Reading mutations in a minibinder against a YozE SAM-like fold

The target is a YozE SAM-like fold from Alkalibacterium.

Target sequence: MEYIQWLEKQEYESSLKNMAKDIQMDYSFPHGKGFDEMLEYFKQSDVDPRIIYLFTWSYSVYLVELRKRVEQLEEEFIREIEEN

Starting binder: MSLTKKERIKRRARELTERAKSSVDPSDDDEIIAVFTEIVRLLREAEDEEALEAAVLFAAAIDSYLFRAARERRKRRQ

In silico complex, binder last:
């Protein structure tokens, strides 16, 4: 599953849904390219940095979901670093 | 000598997390973008399962840290 397809399926996250719609309507967006090309497109477009943050964060979530992570290890680690 | 696989993963993730927390201003969007850009690259470039799992833990920890920092800023309104 490609990142844009994954992003479109995030209907219940309003910020991601809005970004997906904006990308769909943007003819100049580098569809079918990778993370680096998309990041460069956003940077050269001089968009609000919050949009670039949302993109980079959501791409990290997408990659994590592709790998079917072990959730219990994540919870354990978060508790450990927050206790210190 | 053997740290378990879990312990090696957590140790690597802790090192990444502590360095990022000490160098990232959570109110500076460009620094936040840079940290998540690094996380994406670690996830894509991971050479083995342990590197990948450590990057996943690092991502979760930074997301948790930044969410908490943003919530604290909203409460203070300064």
């Amino acid at each position: 599953m490609e990142y844009i397809q994954w992003l479109e399926k995030q209907e219940y996250e309003s910020s991601l849904k809005n970004m997906a719609k904006d990308i769909q309507m943007d003819y100049s967006f580098p569809h079918g390219k990778g993370f680096d090309e998309m990041l460069e497109y956003f940077k050269q477009s001089d968009v609000d940095p919050r949009i670039i943050y949302l993109f980079t964060w959501s791409y990290s979530v997408y990659l994590v979901e592709l790998r079917k992570r072990v959730e219990q290890l994540e919870e354990e680690f978060i508790r450990e670093i927050e206790e210190n | 000598m053997s740290l378990t696989k879990k312990e090696r993963i957590k140790r690597r993730a802790r090192e990444l997390t502590e360095r990022a927390k000490s160098s990232v201003d959570p109110s500076d969007d460009d620094e936040i973008i840079a940290v998540f850009t690094e996380i994406v690259r670690l996830l894509r470039e991971a050479e083995d399962e342990e590197a990948l799992e450590a990057a996943v833990l690092f991502a979760a920890a930074i997301d948790s840290y930044l969410f908490r920092a943003a919530r604290e800023r909203r409460k203070r309104r300064q």

Every structure and outcome here reflects how a structure prediction model sees the interface, and none comes from a laboratory measurement.

What does p.Leu52Asn, in the binder's third helix, do to the starting design? The modelled interaction gets much weaker. Leucine rests against target Arg67, while the asparagine mutant has no reliable placement on the target. Losing that nonpolar contact may be costly in this background.

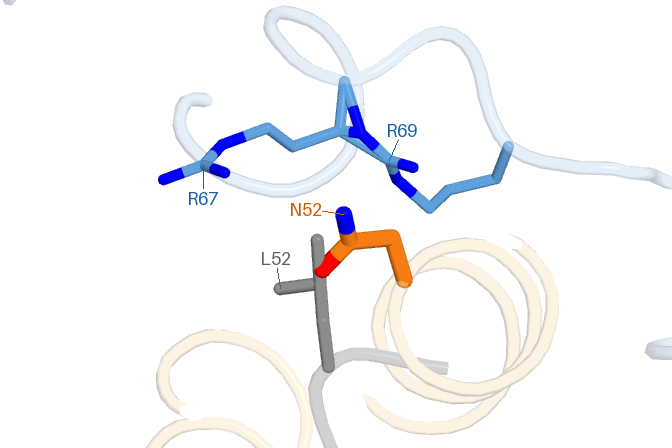
The p.Leu52Asn mutation, overlaid on the earlier pose near target Arg67 and Arg69, with the old side chain gray, the new one orange and target residues blue. Dashes in these pictures mark polar contacts in a single prediction; the description keeps to bonds found in a majority of the models.

How do p.Phe36Ile, p.Thr37Val, p.Arg41Lys and p.Leu66Ala fare together? They greatly weaken the modelled interaction. In the incumbent, the best design so far, Phe36 lies against target Tyr53, Thr56 and Trp57, Thr37 meets target Phe35, Arg41 pairs with target Asp36, and Leu66 grazes target Tyr53. The mutant's pose is uncertain, and no single mutation can be blamed.

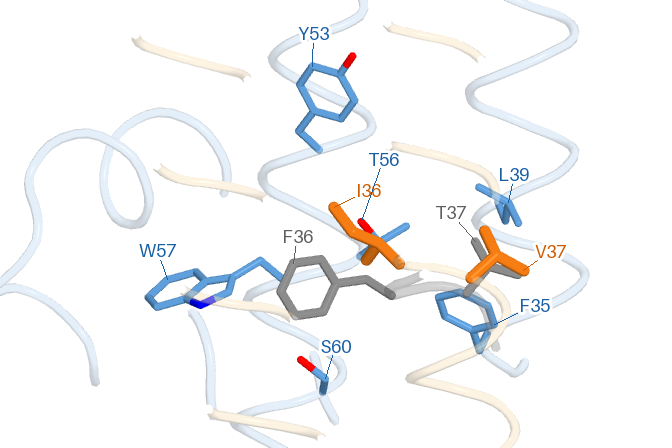
The p.Phe36Ile and p.Thr37Val mutations with target Phe35, Tyr53, Thr56 and Trp57.

What follows from p.Thr17Trp in the first helix? The predicted interaction is far weaker. Threonine only brushes target Phe77 and Ile81. Tryptophan may be too bulky for that space, though the model offers no dependable pose to check.

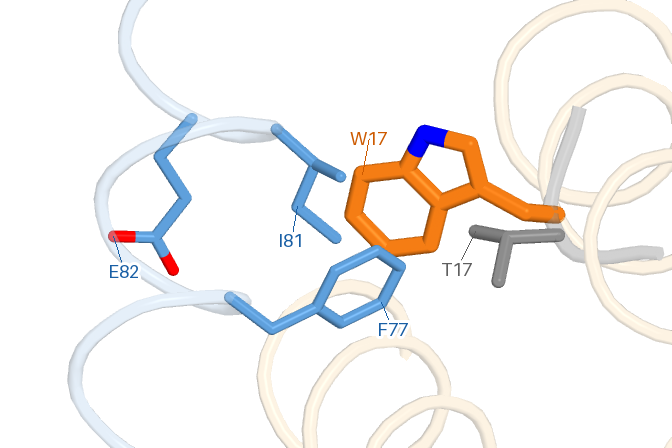
The p.Thr17Trp mutation, overlaid on the earlier pose by target Phe77 and Ile81.

And p.Leu66Ala by itself? The modelled interaction weakens, though less than with all four mutations. Leucine's light touch on target Tyr53 hardly explains why the pose becomes uncertain; it may also support the binder's own fold.

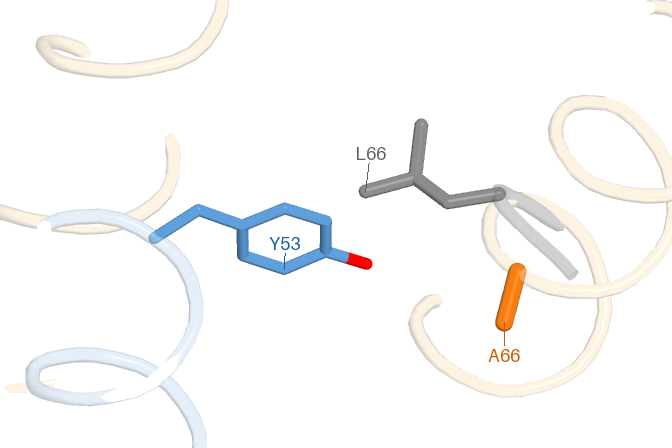
The p.Leu66Ala mutation, overlaid on the earlier pose by target Tyr53.

What happens with p.Ile33Thr in the second helix? The modelled interaction gets stronger, and this mutant becomes the incumbent. Isoleucine touches target Pro49, Ile52 and Tyr53. Threonine keeps the Ile52 contact and hydrogen-bonds to the backbone of Tyr53, which probably repays the lost packing.

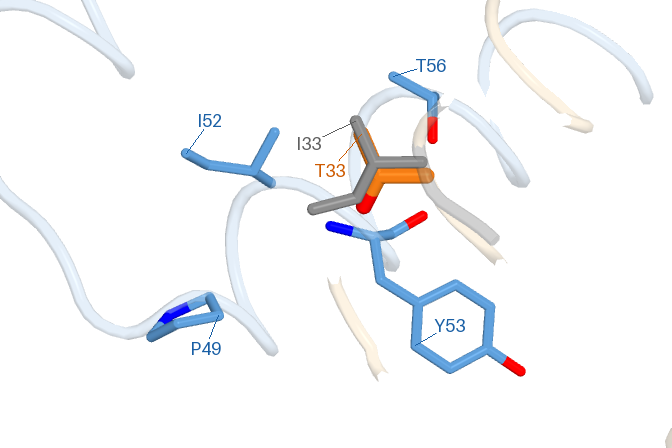
The p.Ile33Thr mutation among target Pro49, Ile52 and Tyr53.

With Thr33 in place, what does p.Leu52Tyr do? It leaves the predicted interaction much weaker. Leucine's contact with target Arg67 gives way to an unresolved pose, perhaps because the long, rigid ring fits poorly there.

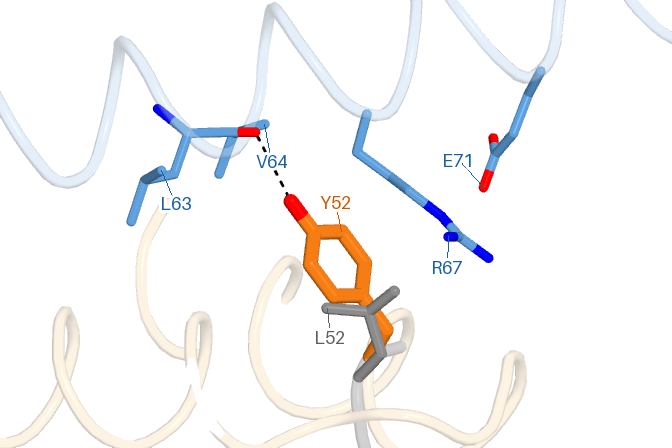
The p.Leu52Tyr mutation near target Leu63, Val64 and Arg67.

Where do p.Arg41Lys and p.Arg44Phe lead? To a far weaker modelled interaction. Both arginines form salt bridges with target Asp36, and Arg44 also leans on target Leu63. Lysine keeps the charge with shorter reach, while phenylalanine drops it. Either could matter, and the mutant has no trustworthy pose.

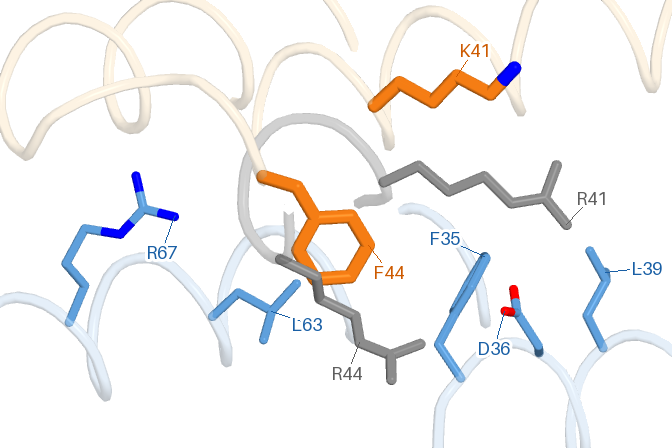
The p.Arg44Phe and p.Arg41Lys mutations near target Asp36 and Leu63.

How does p.Leu52Asp compare with the incumbent? The modelled interaction weakens sharply. Aspartate might in principle pair with target Arg67, leucine's partner, but no settled pose emerges. Charge complementarity alone appears insufficient here.

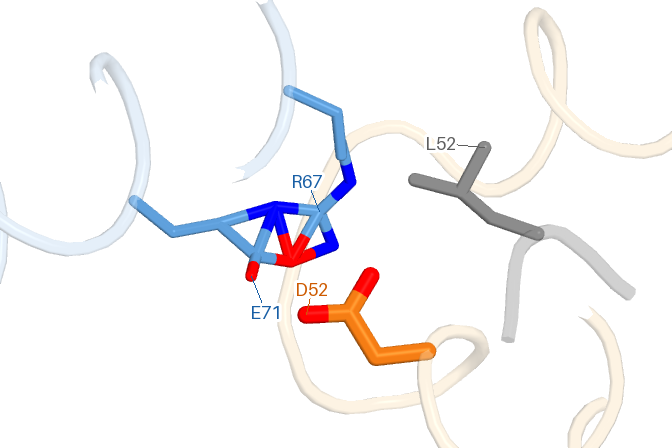
The p.Leu52Asp mutation, overlaid on the earlier pose by target Arg67 and Glu71.

What is the effect of p.Thr37Trp? The predicted interaction becomes much weaker. Threonine already sits against target Phe35, so a large indole ring plausibly crowds the interface. The model cannot place this mutant with confidence.

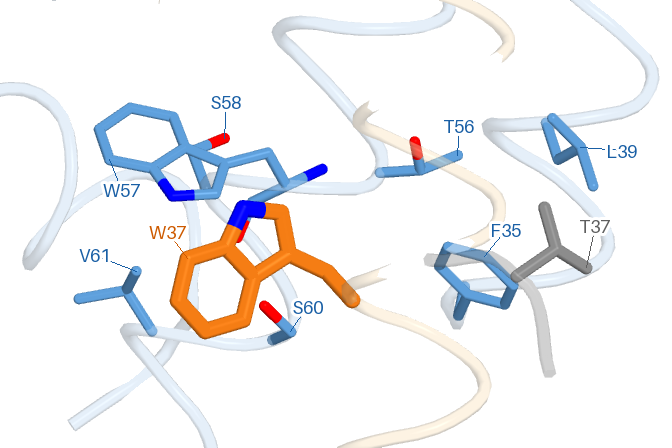
The p.Thr37Trp mutation, overlaid on the earlier pose by target Phe35, Leu39 and Thr56.

What about p.Lys10Phe? The modelled interaction is greatly weakened, and the pose is uncertain. Lys10 has no consistent target contact in the incumbent, so contacts do not explain this. It does bridge to target Glu76 and Glu80 in the starting design, hinting that its charge is useful.

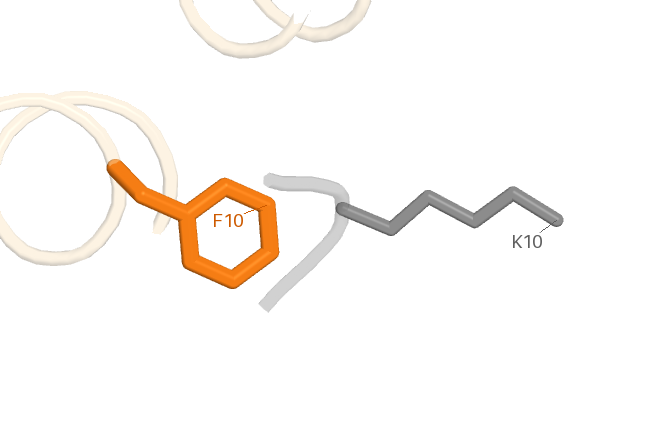
The p.Lys10Phe mutation, overlaid on the earlier pose, with no target residue near enough to draw.

What comes of p.Ala59Phe in the third helix? The modelled interaction strengthens, and Phe59 is carried forward. Alanine makes no lasting target contact, whereas the ring reaches target Trp57, Ser60, Val61 and Val64. It appears to fill vacant space over a largely nonpolar patch.

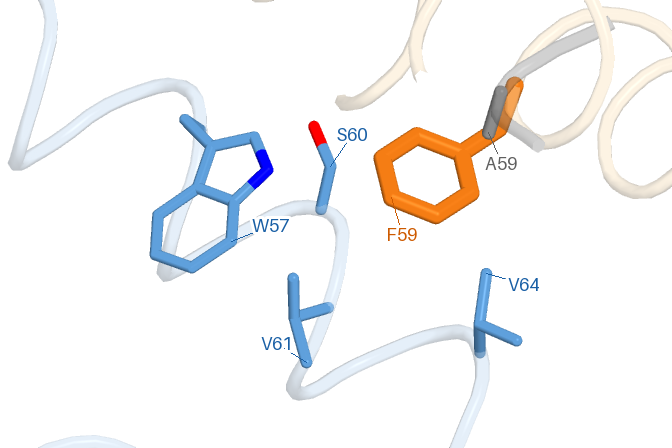
The p.Ala59Phe mutation with target Trp57, Ser60, Val61 and Val64.

How does p.Phe59Val then perform? The predicted interaction turns far weaker, with no reliable pose. Valine is hydrophobic too, but probably too short to cover the patch from target Trp57 to Val64. Its branching near the backbone also suits a helix less well than alanine or phenylalanine.

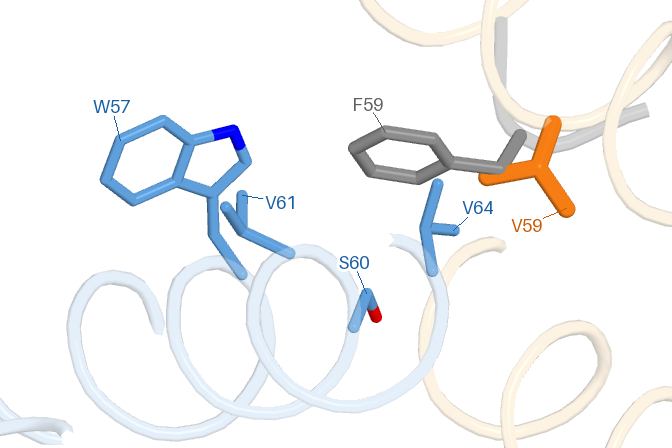
The p.Phe59Val mutation, overlaid on the earlier pose by target Trp57, Ser60, Val61 and Val64.

What do p.Asp29Glu and p.Phe36His do as a pair? They make the modelled interaction much weaker. Asp29 only skims target Pro49, Arg50 and Tyr53, while Phe36 nestles against target Tyr53, Thr56 and Trp57. The smaller, more polar histidine is a reasonable suspect, but it is not tested alone and the pose is unresolved.

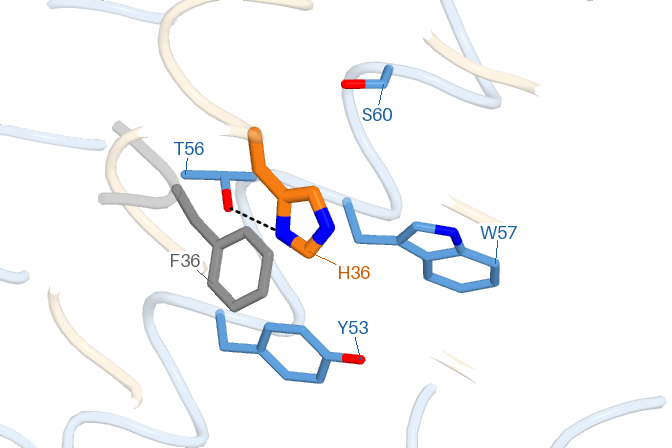
The p.Phe36His mutation with target Tyr53, Thr56 and Trp57.

What results from combining p.Lys6Arg and p.Ile32Lys? The modelled interaction gets stronger, and both join the incumbent. Lys6 has no steady partner, whereas Arg6 lies on target Leu73 and forms a salt bridge with target Glu76. Lys32 preserves isoleucine's contact with target Tyr53. The new bridge may help, though the mutations cannot be separated, and the gain comes despite binder Asp29 now sitting near the like-charged target Asp48.

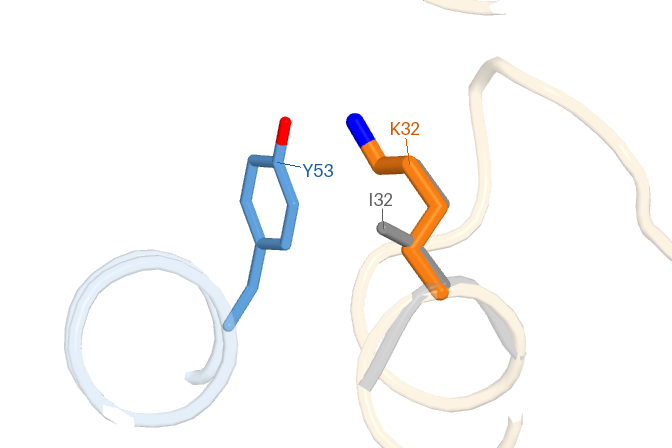
The p.Ile32Lys mutation beside target Tyr53, with the old binder overlaid on the new pose.

How does a mutant carrying p.Lys10Leu, p.Lys32Arg, p.Thr33Ile and p.Phe36Tyr fare? Its predicted interaction is far weaker. In this incumbent Lys10 touches target Leu73 and Phe77 and bridges to target Glu76 and Glu80; leucine merely grazes Phe77. Ile33 restores the earlier packing but gives up the hydrogen bond to target Tyr53, while Arg32 and Tyr36 keep their predecessors' contacts. The lost polar bonds are the likeliest cause, in unknown shares.

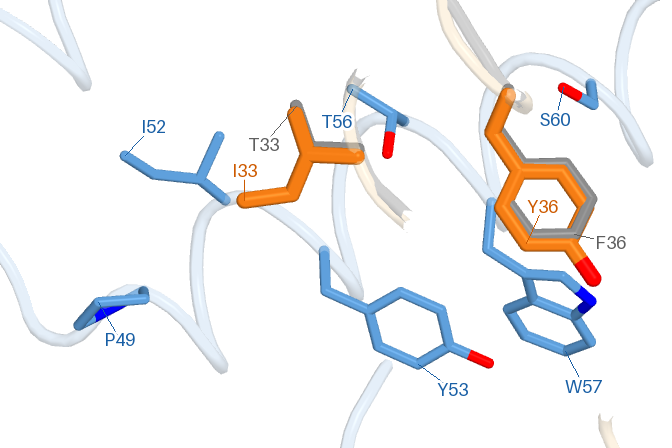
The p.Phe36Tyr and p.Thr33Ile mutations with target Pro49, Ile52, Tyr53 and Trp57.

What does p.Arg44Glu do? The modelled interaction weakens greatly. The salt bridge to target Asp36 disappears, and glutamate only brushes target Phe35, Tyr59 and Leu63, perhaps repelled by the aspartate. The binder shifts: its Tyr65 and Phe67 reach target Trp57 and Phe77, respectively, but Ala13 leaves target Phe77, Leu52 leaves target Arg67, and Phe36 loses a backbone hydrogen bond to target Ser60.

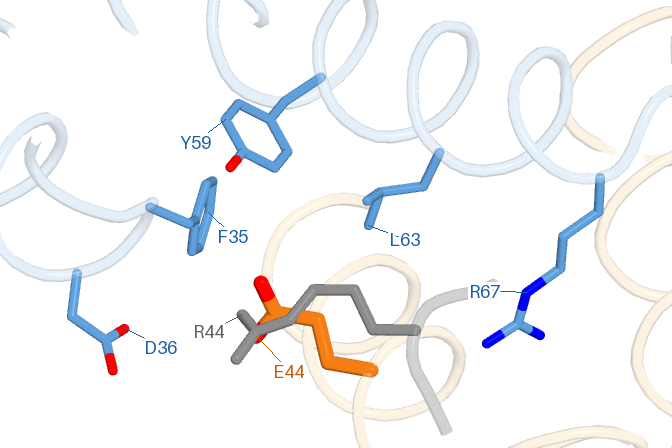
The p.Arg44Glu mutation near target Phe35, Asp36, Tyr59 and Leu63.

What happens when p.Arg12Ile, p.Leu42Ala, p.Leu52Asn and p.Phe67Arg come together? The modelled interaction grows stronger, and all four are kept. Binder positions 12, 42 and 67 have no steady target contact before or after. Leu52 touches target Arg67 and Lys68, whereas Asn52 both lies against Arg67 and hydrogen-bonds to it. Binder Leu43 and Val56 also gain contact with that arginine, and Arg14 with target Ile81. No one mutation earns the credit, and since p.Leu52Asn alone greatly weakens the starting design's predicted interaction, its effect seems to depend on the surrounding sequence.

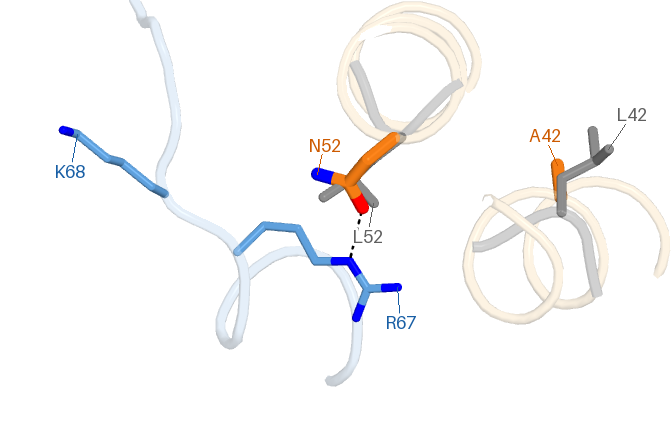
The p.Leu52Asn and p.Leu42Ala mutations with target Arg67 and Lys68.

This last mutant is the best overall, with a confidently modelled interface and a predicted interaction far stronger than the starting design's. It carries p.Lys6Arg, p.Arg12Ile, p.Ile32Lys, p.Ile33Thr, p.Leu42Ala, p.Leu52Asn, p.Ala59Phe and p.Phe67Arg.

Final binder: MSLTKRERIKRIARELTERAKSSVDPSDDDEKTAVFTEIVRALREAEDEEANEAAVLFFAAIDSYLRRAARERRKRRQ

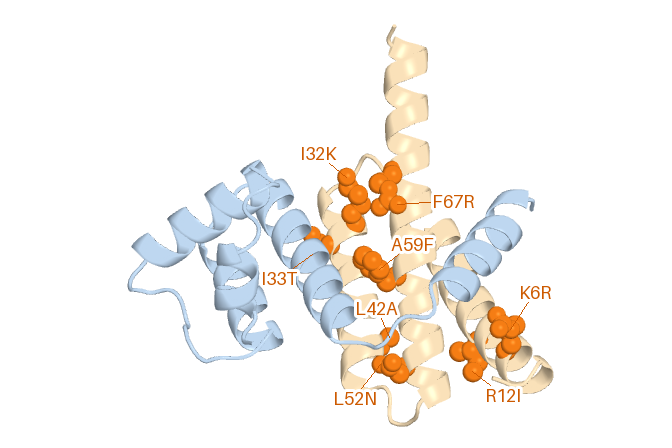
The final complex, with the target pale blue, the binder pale orange and side chains that differ from the start as orange spheres.

For this target, the predictions favor a nonpolar core flanked by well-placed polar bonds. Binder Phe36 covers target Tyr53, Thr56 and Trp57, and Phe59 supplies a large ring against target Ser60, Val61 and Val64. Val40 and Leu43 meet target Leu63, while Ala13, Leu57 and Ala61 surround target Phe77, although those five positions are never varied.

Around that core, the predictions favor positive side chains at binder positions 6 and 10, facing target Glu76 and Glu80, and arginines at 41 and 44, facing target Asp36. Position 33 does well with threonine, which bonds to the backbone of target Tyr53. Position 52 should stay in touch with target Arg67, through leucine or, in the final background, asparagine.

The predictions discourage tryptophan at binder positions 17 and 37, tyrosine or aspartate at 52, smaller side chains at 59 and 66, nonpolar replacements at 10 and a reversed charge at 44. Every mutant that alters Phe36 also fares poorly, though always with other mutations present.